Client: What are we starting from?

Consultant: The target is a pyrophosphatase from Reticulibacter mediterranei, possibly one domain of it, and the binder is a 92-residue minibinder. The structures and binding effects I describe all come from computation, and none is an experimental result.

Client: The target sequence is: MDASIMLRKGKQFMDVKEITEIVELVSQLYAEKFDIERDANWFILKLQEEVGELIQSYLMLIGKARTKGKSAEEIQIEFRKEVADVFCHVLLLANFYGVDLEKEMDAKWLSRRKELRLNWQRETAPASSSALTNAANSHASDKEALEEQEERDQR

The starting binder is: MAELKKLSKEAKDVIKSALARGGAPTIADMRQVLALRKGFRKEAKKYPKLSKIILKIISAAVDFALSNEKDAKKYLNEITKLRKELVKKMKQ

Predicted starting complex, target first:
Amino acid sequence: MDASIMLRKGKQFMDVKEITEIVELVSQLYAEKFDIERDANWFILKLQEEVGELIQSYLMLIGKARTKGKSAEEIQIEFRKEVADVFCHVLLLANFYGVDLEKEMDAKWLSRRKELRLNWQRETAPASSSALTNAANSHASDKEALEEQEERDQR
Amino acid sequence: MAELKKLSKEAKDVIKSALARGGAPTIADMRQVLALRKGFRKEAKKYPKLSKIILKIISAAVDFALSNEKDAKKYLNEITKLRKELVKKMKQ
């Protein structure tokens, strides 16, 4: 069973698929509000626009652009917002083309997850549960992995 | 015209229900507004003389779905007024 699916106790944990579904709904509502056709060109060009806005906010953050009357705190807030906007537009682009981001990320970025889990389990193997069989890794993190499906908390 | 009257009532009821829950739109509310939009666009094609008021109702519902809890009453008032105008125009 996938550990990311099991981690839902007392906190809302959203995977990339669930986040993408919400971002898609919000994007459809914005497109309706502003009479935007989200064709194939829109997704890539909008992503480029958002990267441009991120770069602009970054230049303000490092003191290499006009602040336009914004405080240091407002500049920090704007930068964090632009990072999130870029991420959301990558999700929209991936969704439009049917890109399975978890699969693609696993090929290069997350493939070490199994190796890291196995090494972590060897270093933390429980002392009590291995008396008759394999001594390694039988009960580590049981409580952390046991969450049932749970309705998301209200936003 | 019966479908249009039904859709406009559903749009009002989405906002009214949200207000009873504290005013913030939920994910289910967003999905319902998008579904209602599809129905409203179909009806606007059937009744071109009503398209302007239909689009205003869609706009109010979409603005609600993108809003926070402080604005739900504003959008309920707006859509209630627009629905009354729609029903009146349907009788003409």

How does it sit?

Consultant: Its second and third helices lie against a helical stretch of the target, from Ile22 to Lys33. Binder residues Met30, Leu34, Val62, Ala65 and Leu66 surround target Leu29, while binder Ile27 and Arg31 reach target Ile22 and Leu25, respectively. Binder Arg37 and Arg41 form salt bridges with target Glu32, and binder Asp63 pairs with target Lys33.

Client: The first candidate has asparagine in place of Arg41, giving up that partner for target Glu32. What happens?

Consultant: The edit is predicted to diminish binding, and the binder has no reliable placement. Asparagine is short and neutral, so it probably cannot replace the salt bridge.

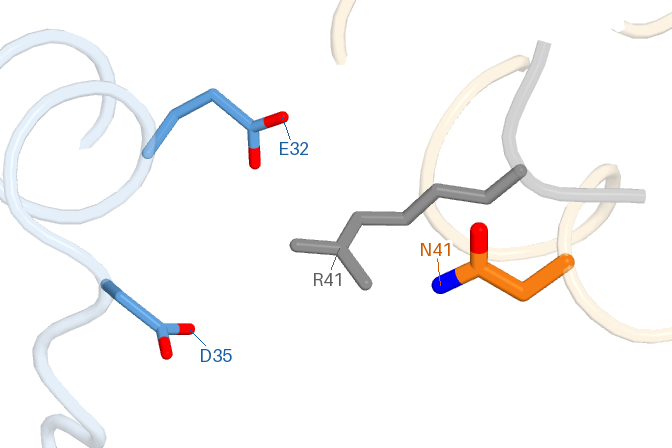
Asparagine in place of Arg41 near target Glu32 and Asp35, with the old side chain gray, the new one orange and target residues blue. Dashes in these pictures mark polar contacts in a single prediction; the description keeps to bonds found in a majority of the models.

Client: What about phenylalanine in place of Met30, which touches target Val26 and Leu29?

Consultant: That is a predicted loss, with the binding geometry left uncertain. Both residues are hydrophobic, but a rigid ring may fit poorly where methionine can bend.

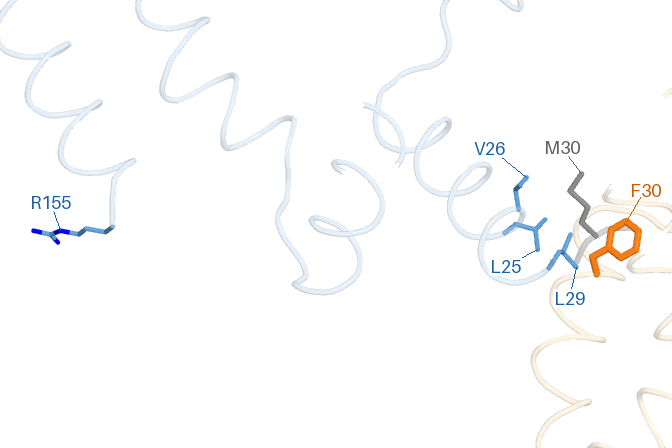
Phenylalanine in place of Met30, with target Leu25, Val26 and Leu29.

Client: Binder Val62 meets target Leu29, Glu32 and Lys33. How does proline in place of Val62 fare?

Consultant: Predicted affinity falls, and no dependable pose emerges. Proline lacks the backbone hydrogen-bond donor a helix needs, so it may distort the third helix where it meets the target.

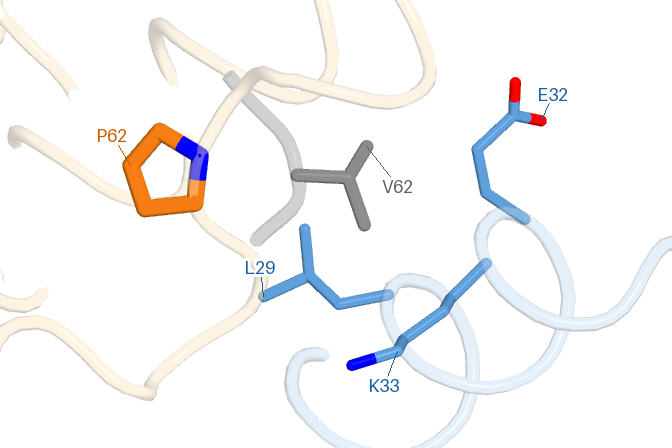
Proline in place of Val62, laid onto the earlier design's pose beside target Leu29, Glu32 and Lys33.

Client: Take histidine in place of Leu34, asparagine in place of Arg41 and glycine in place of Ala65 together. The leucine touches target Leu25, Gln28 and Leu29, the arginine Glu32, and the alanine Leu29.

Consultant: The combination is predicted to be damaging, and its placement is unclear. Hydrophobic cover over target Leu29 probably thins, but the asparagine is already unfavorable alone, so the other edits cannot be judged separately.

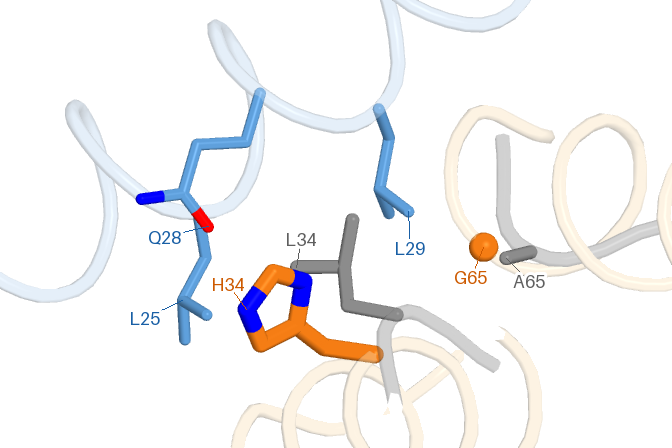
Histidine in place of Leu34 and glycine in place of Ala65, with target Leu25, Gln28 and Leu29.

Client: And glutamine in place of Glu43, a second-helix residue with no stable target contact?

Consultant: It gives a predicted gain, making this the best design so far, and the next candidates carry it. Glutamine makes no lasting contact either, so contacts don't explain the result. Removing a negative charge might suit a site containing acidic residues, but that is conjecture.

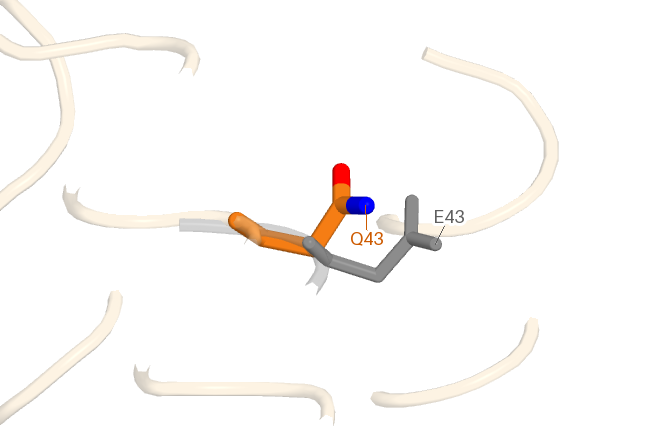
Glutamine in place of Glu43, with no target residue close enough to be drawn.

Client: Binder Arg31 rests against target Leu25. What does asparagine in place of Arg31 do?

Consultant: Binding is predicted to weaken. Asparagine still touches Leu25, and binder Arg41 even gains a salt bridge with target Asp35, so the contacts offer no clear explanation. Arginine's long stem or its positive charge may be missed.

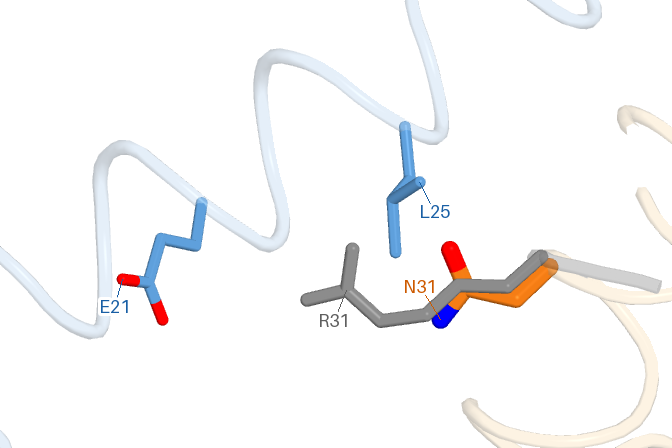
Asparagine in place of Arg31, with target Glu21 and Leu25.

Client: Suppose we have glutamate in place of Arg41, the partner of target Glu32.

Consultant: The predicted loss is large, and the pose becomes unreliable. A negative charge near target Glu32 and Asp35 probably turns attraction into repulsion, which would be costlier than a neutral asparagine.

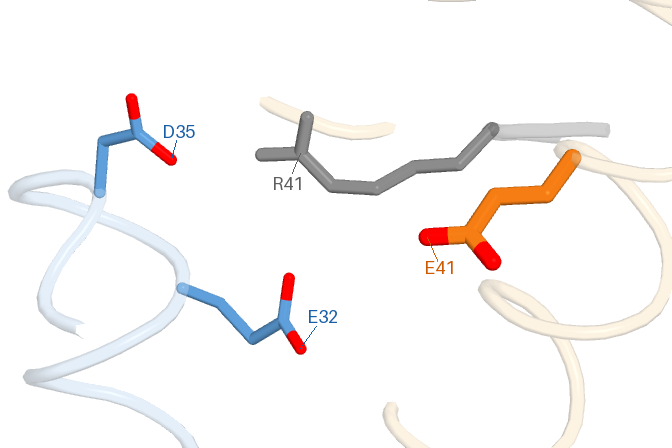
Glutamate in place of Arg41, with target Glu32 and Asp35.

Client: How about alanine in place of Ser59, which sits in the third helix without consistently touching the target?

Consultant: This is predicted to diminish binding. Alanine makes no stable contact here either, and it generally suits helices, so the reason is unclear.

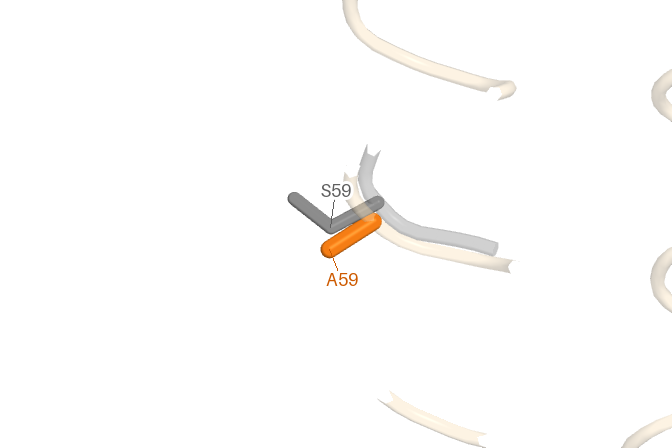
Alanine in place of Ser59, with no target residue near enough to be shown.

Client: Another candidate combines methionine in place of Val33, tryptophan in place of Leu34 and glutamine in place of Asp63. The valine grazes target Leu29, the leucine covers Leu25, Gln28 and Leu29, and the aspartate pairs with Lys33.

Consultant: Predicted affinity falls sharply, with no trustworthy arrangement of the two proteins. Added bulk may crowd target Leu29, and glutamine cannot form the salt bridge, but their separate costs are unknown.

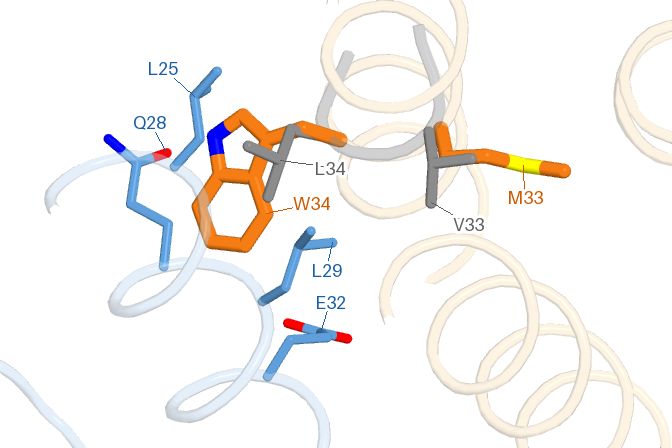
Tryptophan in place of Leu34 and methionine in place of Val33, laid onto the earlier design's pose near target Leu25, Gln28, Leu29 and Glu32.

Client: What of tyrosine in place of Val62, again at the position facing target Leu29, Glu32 and Lys33?

Consultant: It is predicted to be damaging. Tyrosine keeps contact with Glu32 and Lys33 but loses Leu29, perhaps because its ring is too large for the space. Together with proline, this suggests a need for a compact hydrophobic residue that leaves the helix intact.

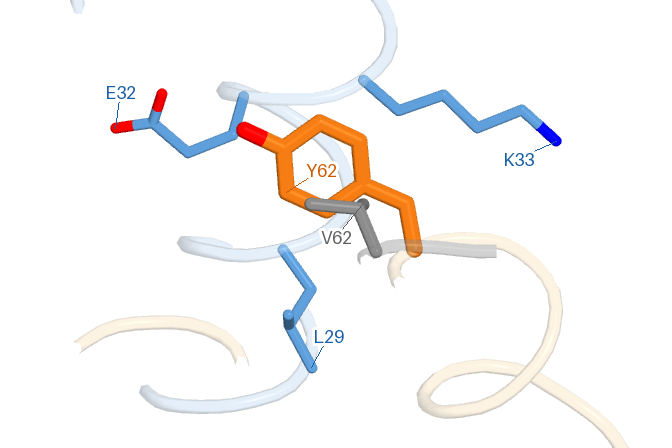
Tyrosine in place of Val62, with target Leu29, Glu32 and Lys33.

Client: And lysine in place of Arg31, next to target Leu25?

Consultant: That is predicted to be tolerated, with essentially no change, so the best design so far keeps arginine. Lysine holds the Leu25 contact and adds a salt bridge with target Glu21. Since asparagine fares worse, a long, positive side chain seems to suit this position.

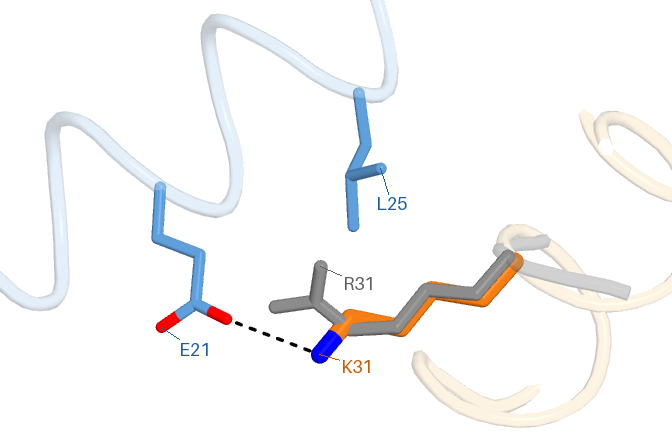
Lysine in place of Arg31, with target Glu21 and Leu25.

Client: Consider leucine in place of Arg31, isoleucine in place of Leu34 and serine in place of Asp63. The old residues meet target Leu25, the patch from Leu25 to Leu29, and Lys33, respectively.

Consultant: Together they are predicted to diminish binding greatly, and the docking is uncertain. Two charges disappear, and isoleucine branches closer to the backbone than leucine, which may alter the fit. Any of these could contribute.

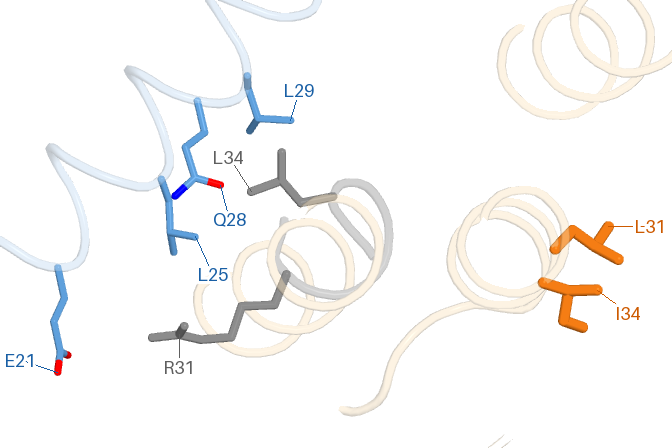
Isoleucine in place of Leu34 and leucine in place of Arg31, laid onto the earlier design's pose by target Glu21, Leu25, Gln28 and Leu29.

Client: What does glycine in place of Leu34 do alone, given the leucine's contacts with target Leu25, Gln28 and Leu29?

Consultant: It brings a large predicted loss and no settled pose. Glycine probably leaves a hole over the target's leucines and loosens the binder's helix. With nothing else changed, this is direct evidence that Leu34 matters in the predictions.

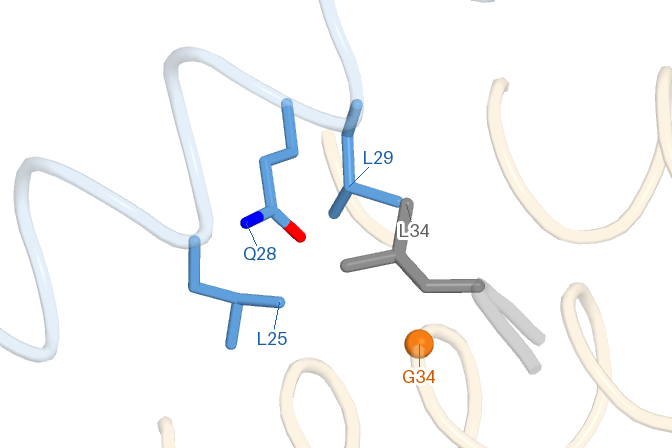
Glycine in place of Leu34, with target Leu25, Gln28 and Leu29.

Client: Now glutamate in place of Arg31, isoleucine in place of Leu34 and phenylalanine in place of Ala65. The arginine touches target Leu25, the leucine Leu25, Gln28 and Leu29, and the alanine Leu29.

Consultant: The set is predicted to be severely damaging, leaving the binder's position in doubt. Glutamate may repel target Glu21, and phenylalanine may overfill alanine's small space, though no edit here is tested alone.

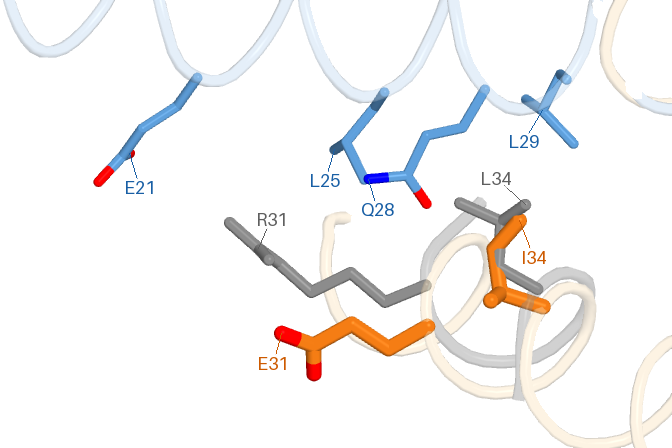
Isoleucine in place of Leu34 and glutamate in place of Arg31, laid onto the earlier design's pose with target Glu21, Leu25, Gln28 and Leu29.

Client: How do methionine in place of Ile27, isoleucine in place of Arg31 and phenylalanine in place of Leu66 fare together? Ile27 meets target Ile22, Arg31 meets Leu25, and Leu66 meets Leu29, Tyr30 and Lys33.

Consultant: Predicted affinity falls steeply, and no convincing complex forms. All the replacements are hydrophobic, so that property alone seems insufficient. Altered shape or the lost charge could be responsible.

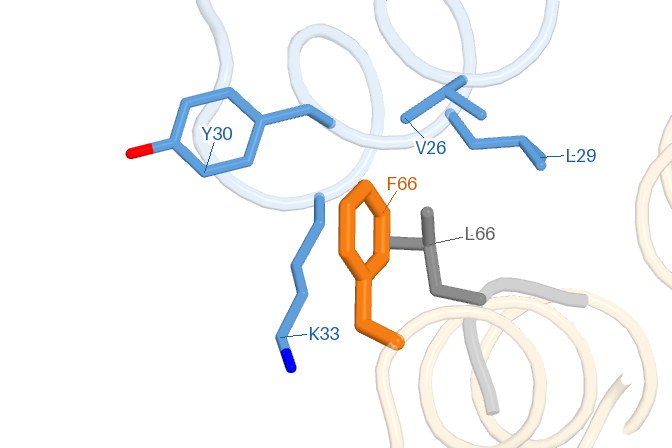
Phenylalanine in place of Leu66, with target Val26, Leu29, Tyr30 and Lys33.

Client: And tryptophan in place of Leu66 by itself, facing target Leu29, Tyr30 and Lys33?

Consultant: A large predicted loss follows, without a dependable binding mode. The double ring is probably too bulky to lie against the target helix. That would also fit the candidate with phenylalanine here, although its other edits blur the comparison.

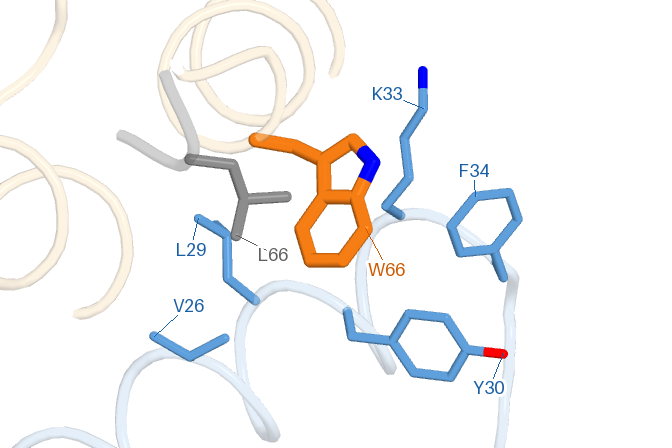
Tryptophan in place of Leu66, with target Val26, Leu29, Tyr30, Lys33 and Phe34.

Client: What about lysine in place of Arg41, which forms a salt bridge with target Glu32?

Consultant: It is predicted to diminish binding, even though lysine keeps that bridge. Asparagine, glutamate and lysine all fall short, so charge seems to be only part of the requirement. Arginine's longer reach and broad hydrogen-bonding tip may supply the rest.

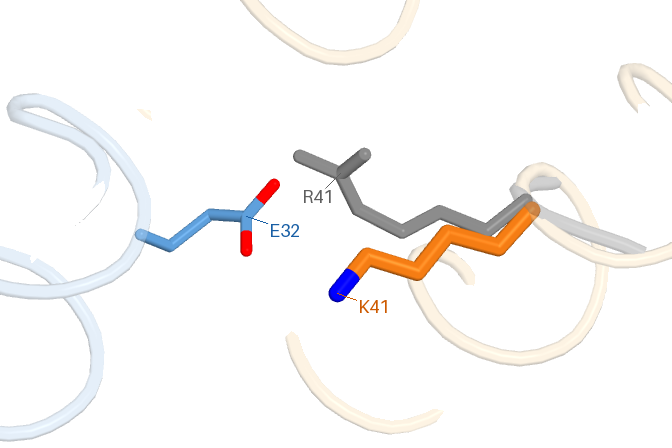
Lysine in place of Arg41 beside target Glu32, with the old binder laid onto the new pose.

Client: Take alanine in place of Arg37, lysine in place of Leu55 and alanine in place of Ser59. Arg37 lies against target Glu32 and forms a salt bridge with it, while the others make no lasting target contact.

Consultant: This is predicted to boost binding greatly, and it becomes the best design so far. Binder Ala37 still touches target Glu32 without the bridge, Ala59 now meets target Lys33, and Lys55 has no stable contact. Binder Val33 settles against target Leu29, Lys38 reaches target Glu32, and Arg41 adds a hydrogen bond to that glutamate's backbone. Meanwhile, binder Met30 loses target Val26, and Leu66 loses target Lys33.

Trimming Arg37 may let the helices seat differently, but no single edit can take the credit. Alanine in place of Ser59 is unfavorable alone, so either its effect depends on its companions or they outweigh it.

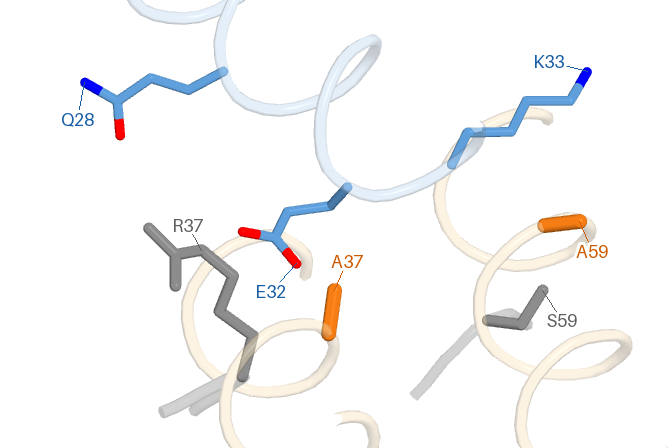
Alanine in place of Arg37 and alanine in place of Ser59, with target Gln28, Glu32 and Lys33.

Client: Which design is best overall?

Consultant: That one, with a large predicted gain over the start and a confidently modelled interface. It carries alanine in place of Arg37, glutamine in place of Glu43, lysine in place of Leu55 and alanine in place of Ser59.

Its sequence is: MAELKKLSKEAKDVIKSALARGGAPTIADMRQVLALAKGFRKQAKKYPKLSKIIKKIIAAAVDFALSNEKDAKKYLNEITKLRKELVKKMKQ

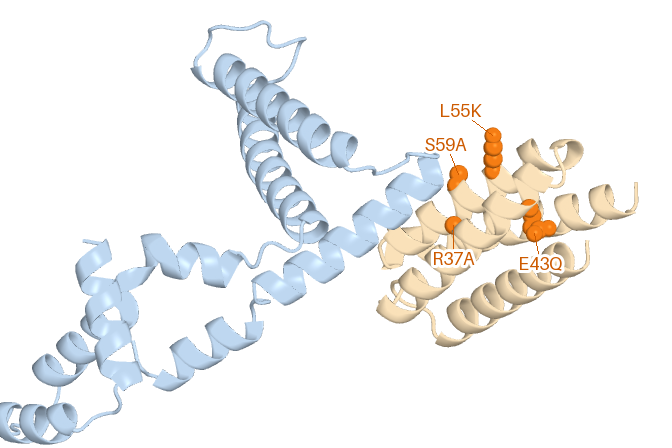
The whole final complex, with the target pale blue, the binder pale orange and side chains that differ from the start as orange spheres.

Client: So what does this target want from a binder?

Consultant: The predictions favor a close hydrophobic fit around target Leu25 and Leu29. Binder Met30 and Leu34 cover both, while Val33, Val62, Ala65 and Leu66 enclose Leu29, and Ile27 extends the patch to target Ile22.

At the edges, they favor arginine at binder position 41, which ends up bridging target Glu32 and Asp35, and a long positive residue, arginine or lysine, at 31. Binder Asp63 retains its pairing with target Lys33, though it is never edited alone. The salt bridge from binder position 37 appears dispensable, and alanines at 37 and 59 are supported only together with Lys55. Glutamine is favored over glutamate at 43 for reasons the contacts leave open.

In the binder, the predictions argue against aromatic rings at 30, 62 and 66, glycine at 34, proline at 62, asparagine at 31 and, especially, a negative charge at 41.